Nanobody recognition of a Bacteroidales DUF3244 protein

A surface built largely of β-strands, with nonpolar side chains set among acidic and hydroxyl-bearing ones, poses a mixed chemical problem: a binder must cover the greasy patches without stranding the polar groups beside them. Here the surface belongs to a DUF3244 domain-containing protein from Bacteroidales, possibly a single domain of it, and the binder is a nanobody. All structures and binding outcomes are computed, and none is measured.

Target: MMCFQIYAESKPSSNKNEGQQQLIRIFTSNSNRPRCPGRHLTCMYAGDHVTIDLPESISFAEIDIKDNETSVVTGVITYSDPTMYFESLSGSYDIFVITHSLDGTEQQYTATLNF

Starting nanobody: EVQLVESGGGLVQPGGSLRLSCVGSGRGFEYYGKGWYRQAPGQEPEFLARIYYNGRTEYADSVKGRFTISRDLAKSTVYLQMDYLKPEDTAVYYCNARLRFSDSEAWGQGTQVTVSS

Predicted complex (target, then binder):
């Protein structure tokens, strides 16, 4: 039950120029995934960038920031280069992060960011 | 942003071969899926081949066995080797780069391939 809850735990930043948000894992593969609470990543952000605390086991991660259903920013980050810069955003967006592990495993994460 | 430039098109006789090149640039280009499409006048664009980050390839049934996608990571270049060309292969050929989950894509300007005797 709790494993399927999106946005289960986050504390919005009171500083509009920066924020921190937990990215909540969603199941994107075969239905046999464990039902326990999924791991999460922390996204730190400001109006013109996001930084994600990738573990060393991640080869790269795709970033897709959407205004509703439309991608407004996309790109790639790595463990050694974990910050993506872009033209400043203002307002509420959804971020999707897809990690690609060194062993070939893919995991998908999401959160709402308020720039 | 990812940018793409195709080259290598031209005129070739039926049964001949051509190799197209697509040079890419931009942050993270090596992690994008790269593909080739073609469009003849009055036709819908047609998917031909794709190479993924991990080197896995996909081909449309229409070109399987005749076309081969490959890459040179050091040169940020993706290739399409086209063998046993037929007049039906005449089209503008486009290189494409996309992330797996993104609605946005990068496209090159295209390179003309004409197969005619």

Numbering is sequential along each chain, with no antibody scheme applied. Initially, the nanobody's CDR1 lies near target F60, V76, T78 and D81, its CDR2 meets target S59 and F60, and its CDR3 reaches target E62, T74, I98 and E106. Every substitution is made in the nanobody, on the current lead, which at first is the starting design.

1. G28K replaces a CDR1 glycine that only grazes target V76. The binder bearing G28K is predicted to engage the target less tightly than the current lead does. No reliable pose emerges. A long, charged side chain may be hard to accommodate beside the nonpolar valine, or the loop may need glycine's backbone freedom.

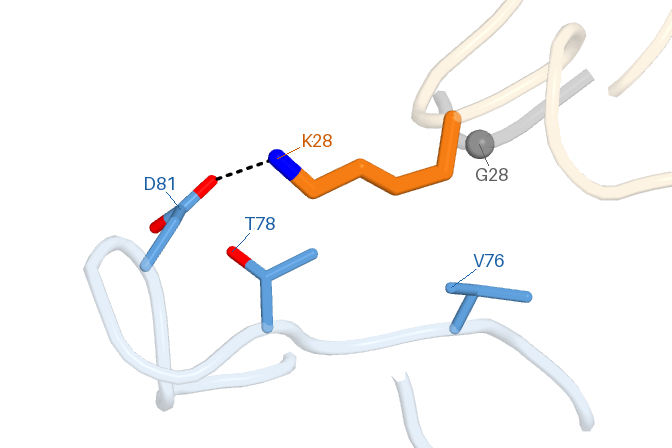
G28K near target V76, T78 and D81, with the old residue gray, the new one orange and target residues blue. Throughout, dashed lines are the polar contacts of just the one model drawn; a bond that most other predictions lack is treated as absent in the text.

2. G28N+R98D changes the same glycine and reverses the charge of binder R98, a CDR3 residue without a consistent target contact. Put simply, the pair is expected to make this binder stick less tightly. Its placement is uncertain, and either the loss of glycine or an added acid near an already acidic site could be responsible.

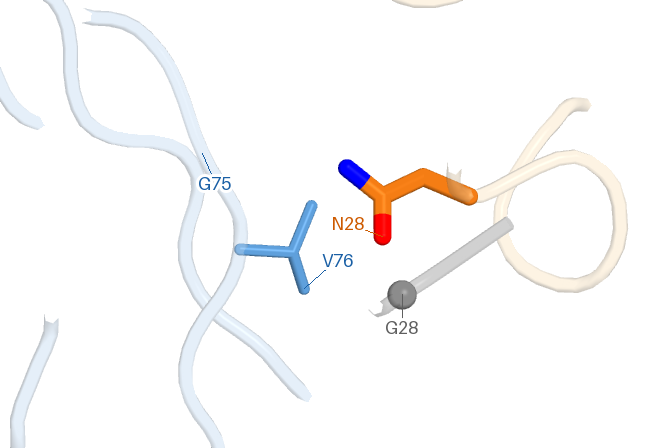
G28N with target G75 and V76.

3. G28V puts a branched hydrocarbon at the glycine that brushes target V76. This mutant's predicted engagement with the target fades sharply, and it has no dependable pose. Since a nonpolar residue also fares badly, the difficulty at binder position 28 probably concerns space or backbone shape more than charge.

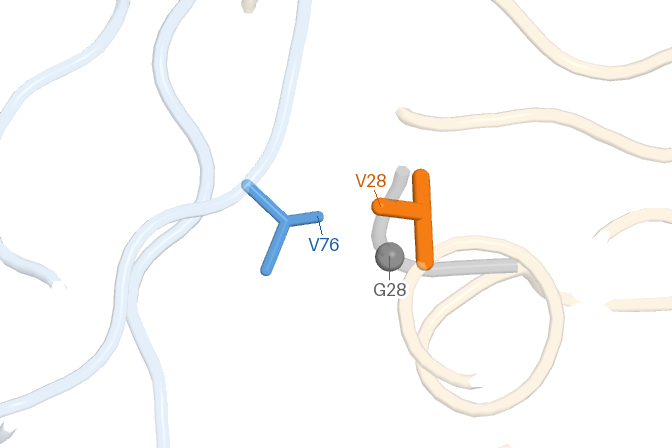
G28V beside target V76, with the mutant laid onto the earlier design's pose.

4. Y31V+F101L trims two aromatics. Binder Y31, in CDR1, rests against target F60, V76 and T78; binder F101, in CDR3, touches target I98 and forms a backbone hydrogen bond with target E62. According to the structural model, the pair greatly decreases binding. No trustworthy arrangement results. Valine may be too short to cover the tyrosine's patch, but the two effects cannot be separated.

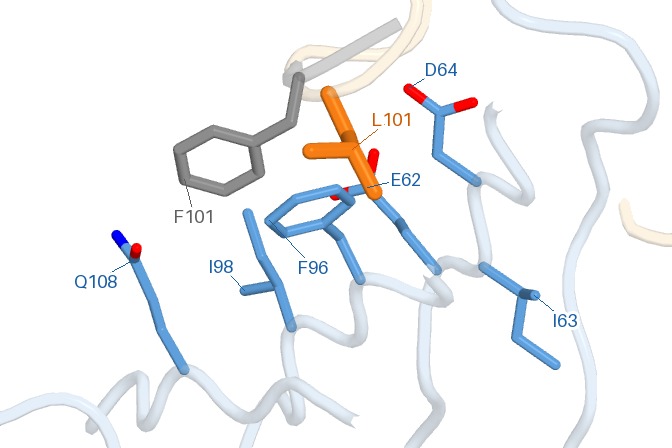
F101L among target E62, I63, D64, F96, I98 and Q108.

5. R100K exchanges one cation for another in CDR3, where the arginine makes a salt bridge with target E106 and a backbone hydrogen bond with target E62. It would seem that R100K leaves predicted affinity higher, and the mutant becomes the current lead. Lysine keeps both interactions and also lies against target E106. Binder F101 gains contact with target E62, H100 and E106, while binder Y32, L99 and S102 lose some packing. The benefit may come from the loop resettling around a preserved charge pair.

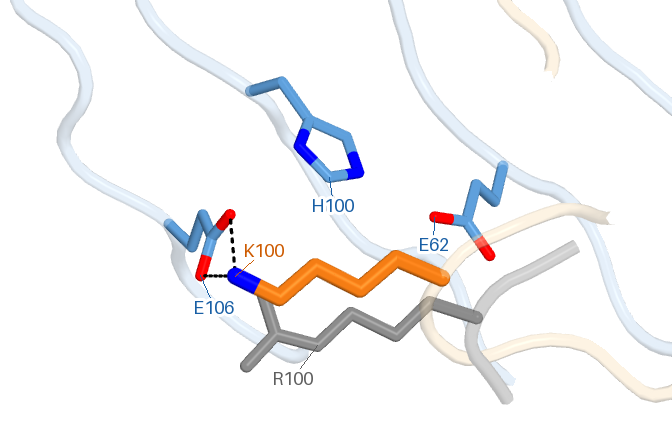
R100K with target E62, H100 and E106.

6. G28N+S104L alters the glycine next to target V76 and a CDR3 serine that hydrogen-bonds to target T74. The binder bearing both is predicted to engage the target far less tightly than the current lead does. It has no credible docking geometry. The earlier mutants cast suspicion on the loss of glycine, so this result says little about leucine.

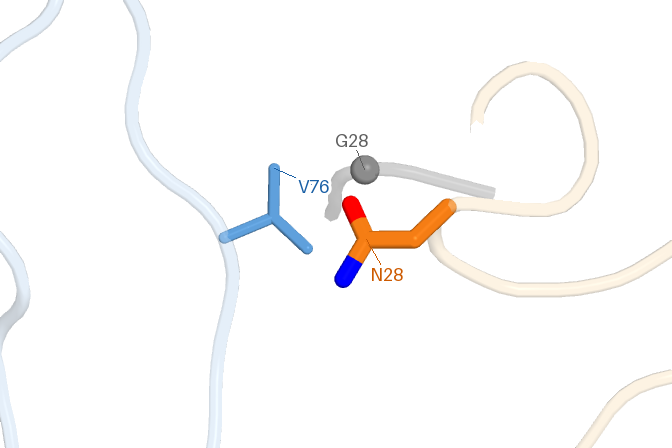
G28N next to target V76.

7. F101V+S104L pairs that leucine with a smaller residue at binder position 101, where phenylalanine now contacts target E62, I98, H100 and E106. Put simply, the pair is expected to make this binder stick more tightly, and both substitutions pass into the current lead. Binder V101 keeps the backbone bond to target E62 and nestles against target E62, I63, D64, F96, V97 and I98. Binder L104 trades the serine's hydrogen bond for contact along target S71 through T74, and binder S102 switches its hydrogen bonding from target E62 to D64. CDR3 apparently fits the strands more closely, though neither substitution can be credited alone.

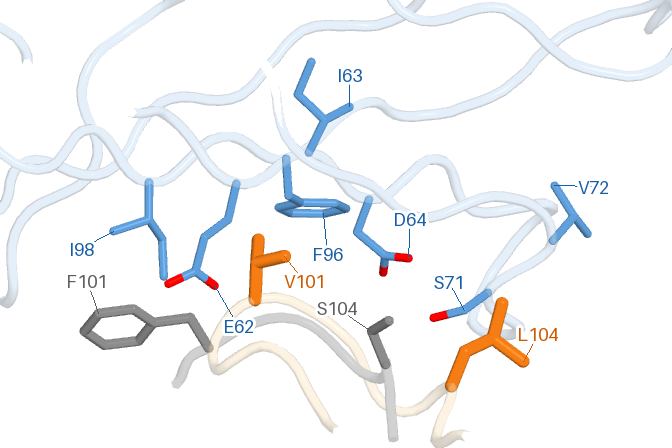
F101V+S104L with target E62, I63, D64, S71, V72, F96 and I98.

8. Y31V+D103Y shortens the tyrosine covering target F60, V76 and T78 and replaces a CDR3 aspartate at the fringe of target K66 and S71. The mutant's predicted engagement falls steeply, and its position on the target is unresolved. Losing the tyrosine's broad surface is a plausible cause, as is removing an acid near the target's lysine.

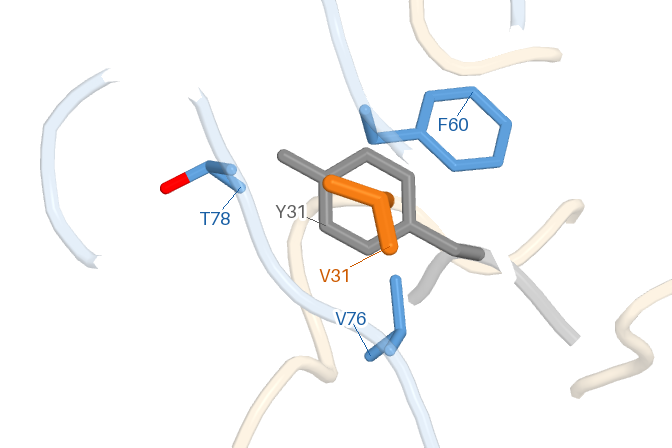
Y31V facing target F60, V76 and T78.

9. Y31G+L104N removes the side chain over target F60, V76 and T78 and makes polar the residue lying along target S71 through T74. According to the structural model, the pair decreases binding. Binder G31 only skims target V76, and binder N104 only skims target T74. The nanobody shifts, gaining CDR2 contacts with target S59, F60 and V76 but losing the salt bridge from binder R27 to target D81. The new contacts apparently cannot compensate for two uncovered patches.

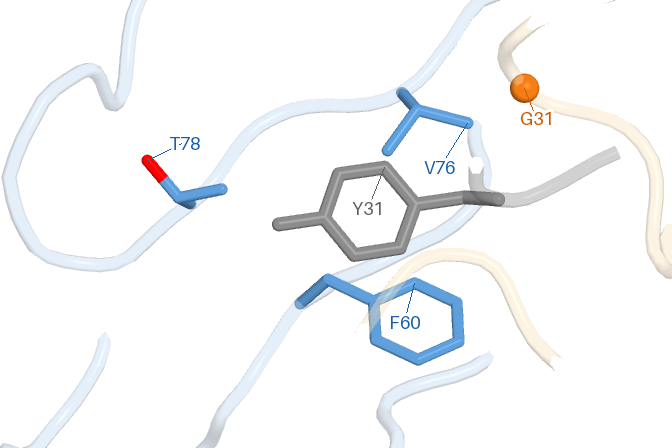
Y31G with target F60, V76 and T78.

10. G28I+Y31L places aliphatic side chains at the glycine near target V76 and the tyrosine over target F60, V76 and T78. It would seem that the pair leaves predicted affinity much lower. No convincing pose is found. Hydrophobicity alone does not appear to satisfy CDR1, although the change at the glycine could account for the whole loss.

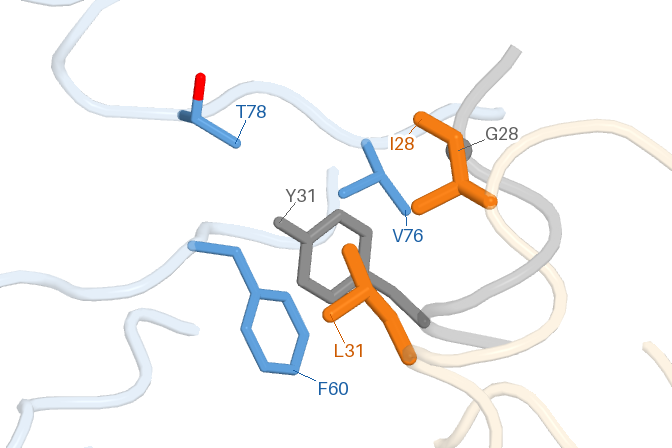
G28I+Y31L near target F60, V76 and T78.

11. L99H changes a CDR3 leucine seated against target E62, G75 and V76. The binder bearing L99H is predicted to engage the target far less tightly than the current lead does. It cannot be placed with confidence. A flat, polar imidazole probably fits poorly where leucine meets the valine and the exposed backbone of a glycine.

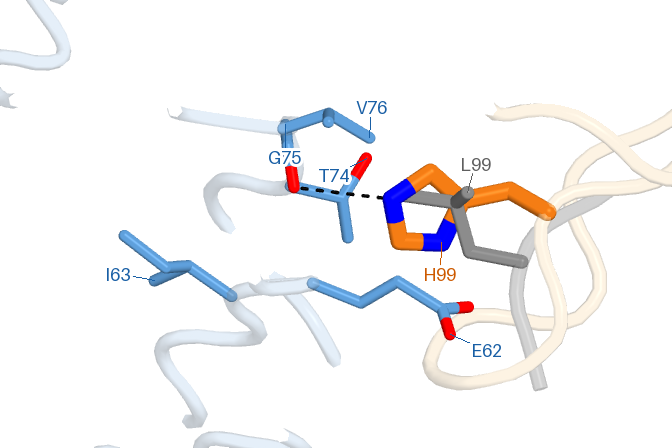
L99H among target E62, I63, T74, G75 and V76.

12. Y31F+L99Y removes the hydroxyl from the ring over target F60, V76 and T78 and enlarges the leucine beside target E62, G75 and V76. Put simply, the pair is expected to make this binder stick much less tightly. The pose is indeterminate. Crowding at binder position 99 would fit the histidine result, leaving the value of the hydroxyl unknown.

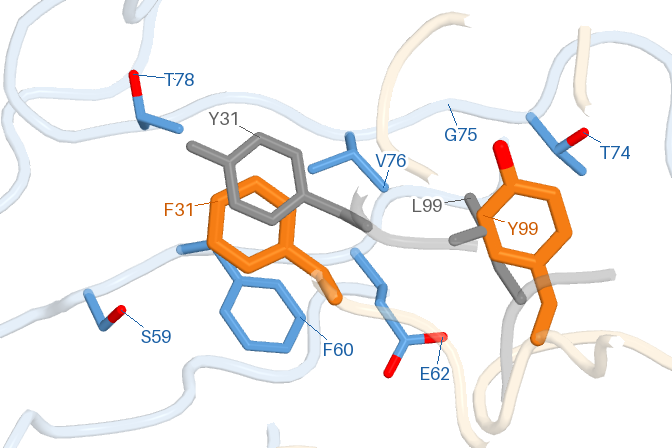
Y31F+L99Y with target S59, F60, E62, T74, G75, V76 and T78.

13. Y31D+L99K introduces charges at the same two residues, which flank target V76. This mutant's predicted engagement drops heavily, with no well-defined complex. Although lysine could in principle pair with target E62, stripping water from charged groups on a largely nonpolar patch is probably too costly.

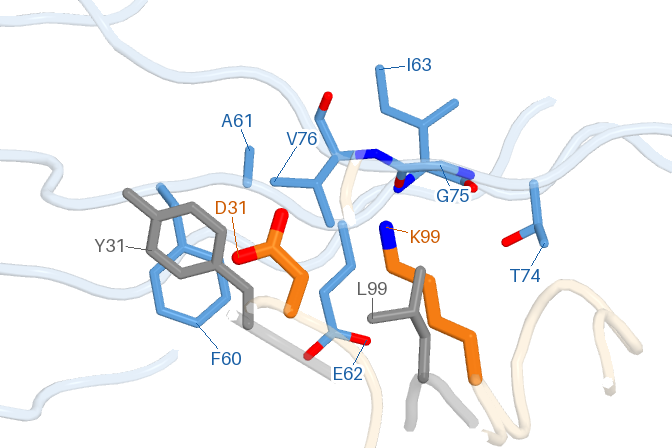
Y31D+L99K near target F60, E62, G75 and V76, with the mutant laid onto the earlier design's pose.

14. L99T+V101I shortens the leucine against target E62, G75 and V76 and lengthens the valine against target E62 through D64 and F96 through I98. According to the structural model, the pair strongly decreases binding. No reliable geometry remains. Threonine may underfill its site or isoleucine may fit its own awkwardly; the mutant does not distinguish these possibilities.

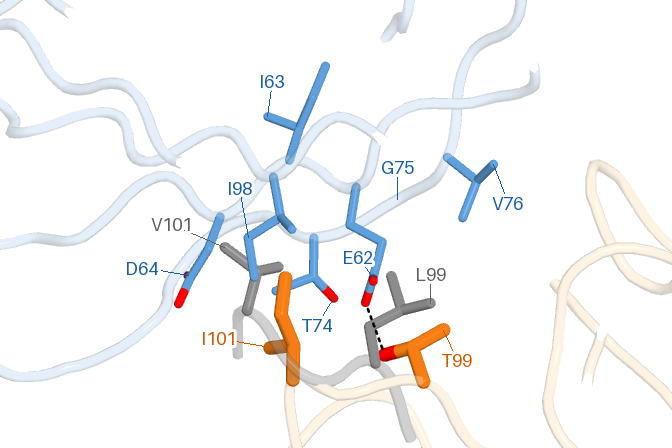
L99T+V101I with target E62, I63, D64, T74, G75, V76 and I98.

15. K100M neutralizes the lysine that pairs with target E106, touches target I98 and bonds through its backbone to target E62. It would seem that K100M leaves predicted affinity far lower. Methionine retains the backbone bond and rests against target E106, but cannot form the salt bridge. The nanobody shifts, and binder R27 and Y31 lose contact with target D81 and F60, respectively. Because methionine roughly matches lysine in size, the charge probably helps hold the whole interface in register.

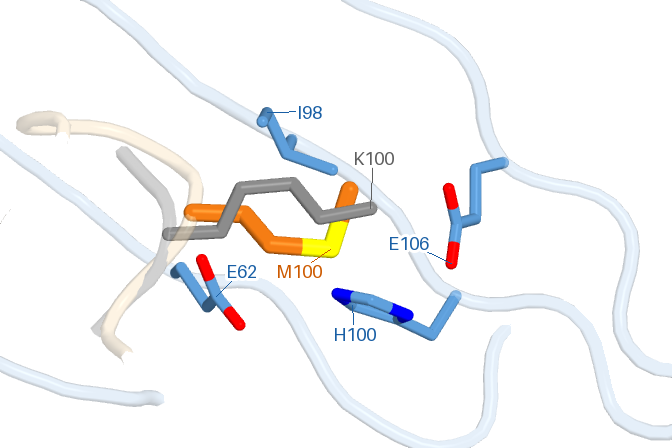
K100M with target E62, I98, H100 and E106.

16. K100R+L104F restores arginine opposite target E106 and makes aromatic the leucine along target S71 through T74. The binder bearing both is predicted to engage the target more tightly than the current lead does, and takes its place. Arginine keeps the salt bridge and backbone bond, phenylalanine covers the same stretch as leucine, and binder S102 gains a hydrogen bond to target S71. Since lysine earlier outperformed arginine, the broader ring is a plausible source of the gain, but the surrounding loop has changed and neither substitution is isolated here.

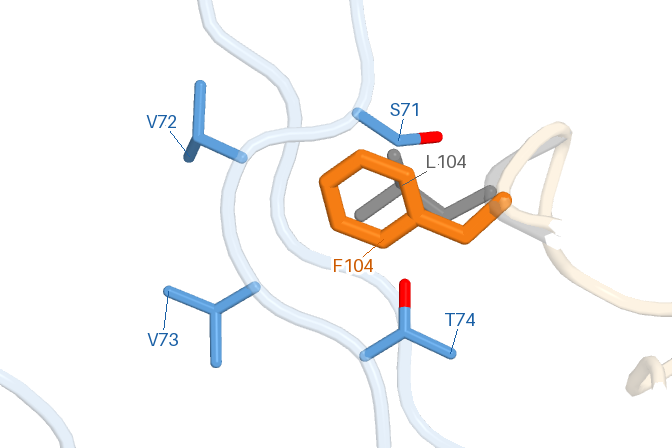
L104F along target S71, V72, V73 and T74.

17. Y32T shrinks a CDR1 tyrosine that only lightly contacts target T74, G75 and V76. The mutant's predicted engagement declines sharply, and it has no secure pose. Such sparse contacts do not explain the loss; the ring may instead support the nanobody's own loops.

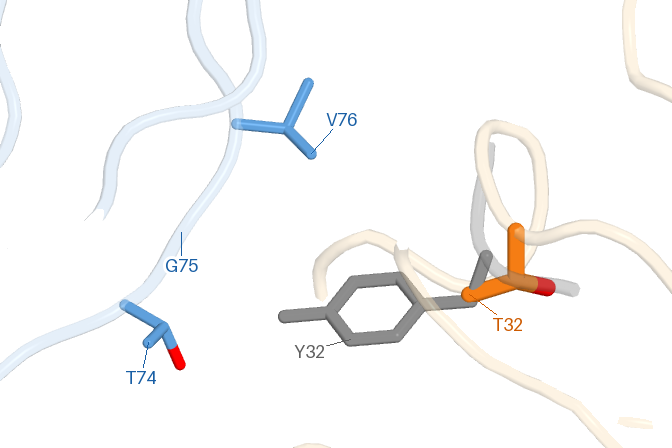
Y32T near target T74, G75 and V76.

18. R27Y+Y32R replaces that peripheral tyrosine together with a CDR1 arginine that forms a salt bridge with target D81 and hydrogen-bonds to the backbone of target D81 and T83. According to the structural model, the pair greatly decreases binding. Binder Y27 bonds to the backbone of target V76 instead, and binder R32 finds no lasting partner. Binder D103 gains contact with target S71, while binder Y31 leaves target T78. Losing either the charged anchor or the ring at position 32 could explain the decline.

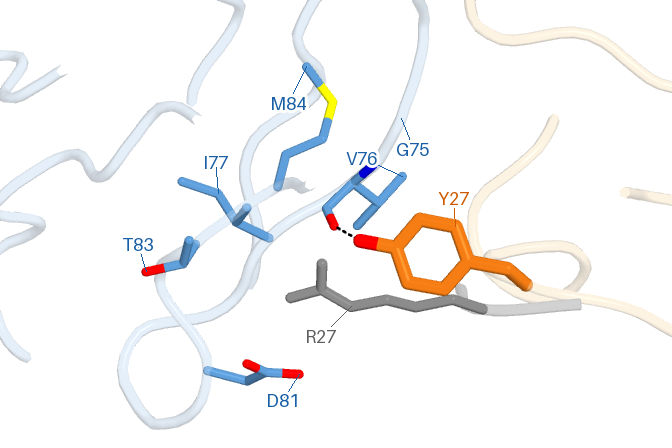
R27Y with target G75, V76, I77, D81, T83 and M84.

The best design overall is mutant 16: EVQLVESGGGLVQPGGSLRLSCVGSGRGFEYYGKGWYRQAPGQEPEFLARIYYNGRTEYADSVKGRFTISRDLAKSTVYLQMDYLKPEDTAVYYCNARLRVSDFEAWGQGTQVTVSS

It differs from the start by F101V+S104F, binder position 100 having returned to arginine. Its interface is modelled with confidence, and its predicted binding is far better than that of the starting nanobody.

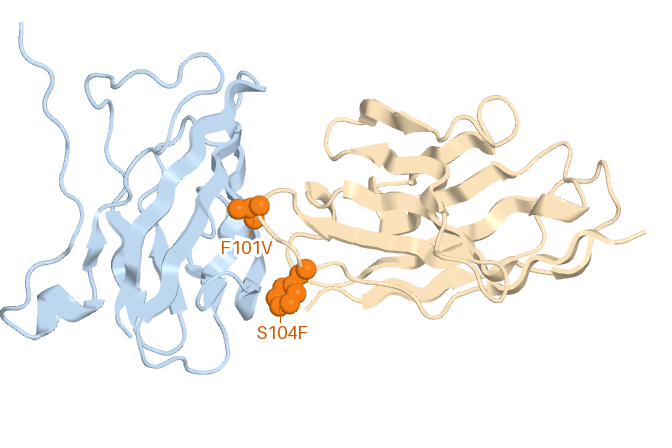
The whole final complex, with the target pale blue, the binder pale orange and side chains that differ from the start as orange spheres.

For this target, the predictions favor a CDR3 that combines close nonpolar fit with well-placed polar groups. Binder position 99 suits leucine against target G75 and V76, and position 100 needs a cation, lysine or arginine, for target E106. The best combination has a compact valine at 101 against target I63, F96 and I98, and a large hydrophobe at 104 along target S71 through T74. Between them, binder S102 hydrogen-bonds to target D64, S71 and T74, and binder D103 pairs with target K66.

Elsewhere, the predictions favor keeping binder R27 at target D81, binder Y31 over target F60, V76 and T78, and binder Y53 against target F60, although none is tested alone. They argue against adding a side chain at binder position 28, replacing binder Y32, putting polar or aromatic residues at 99, or neutralizing 100. Light contact with the target is no assurance that a residue can be changed freely.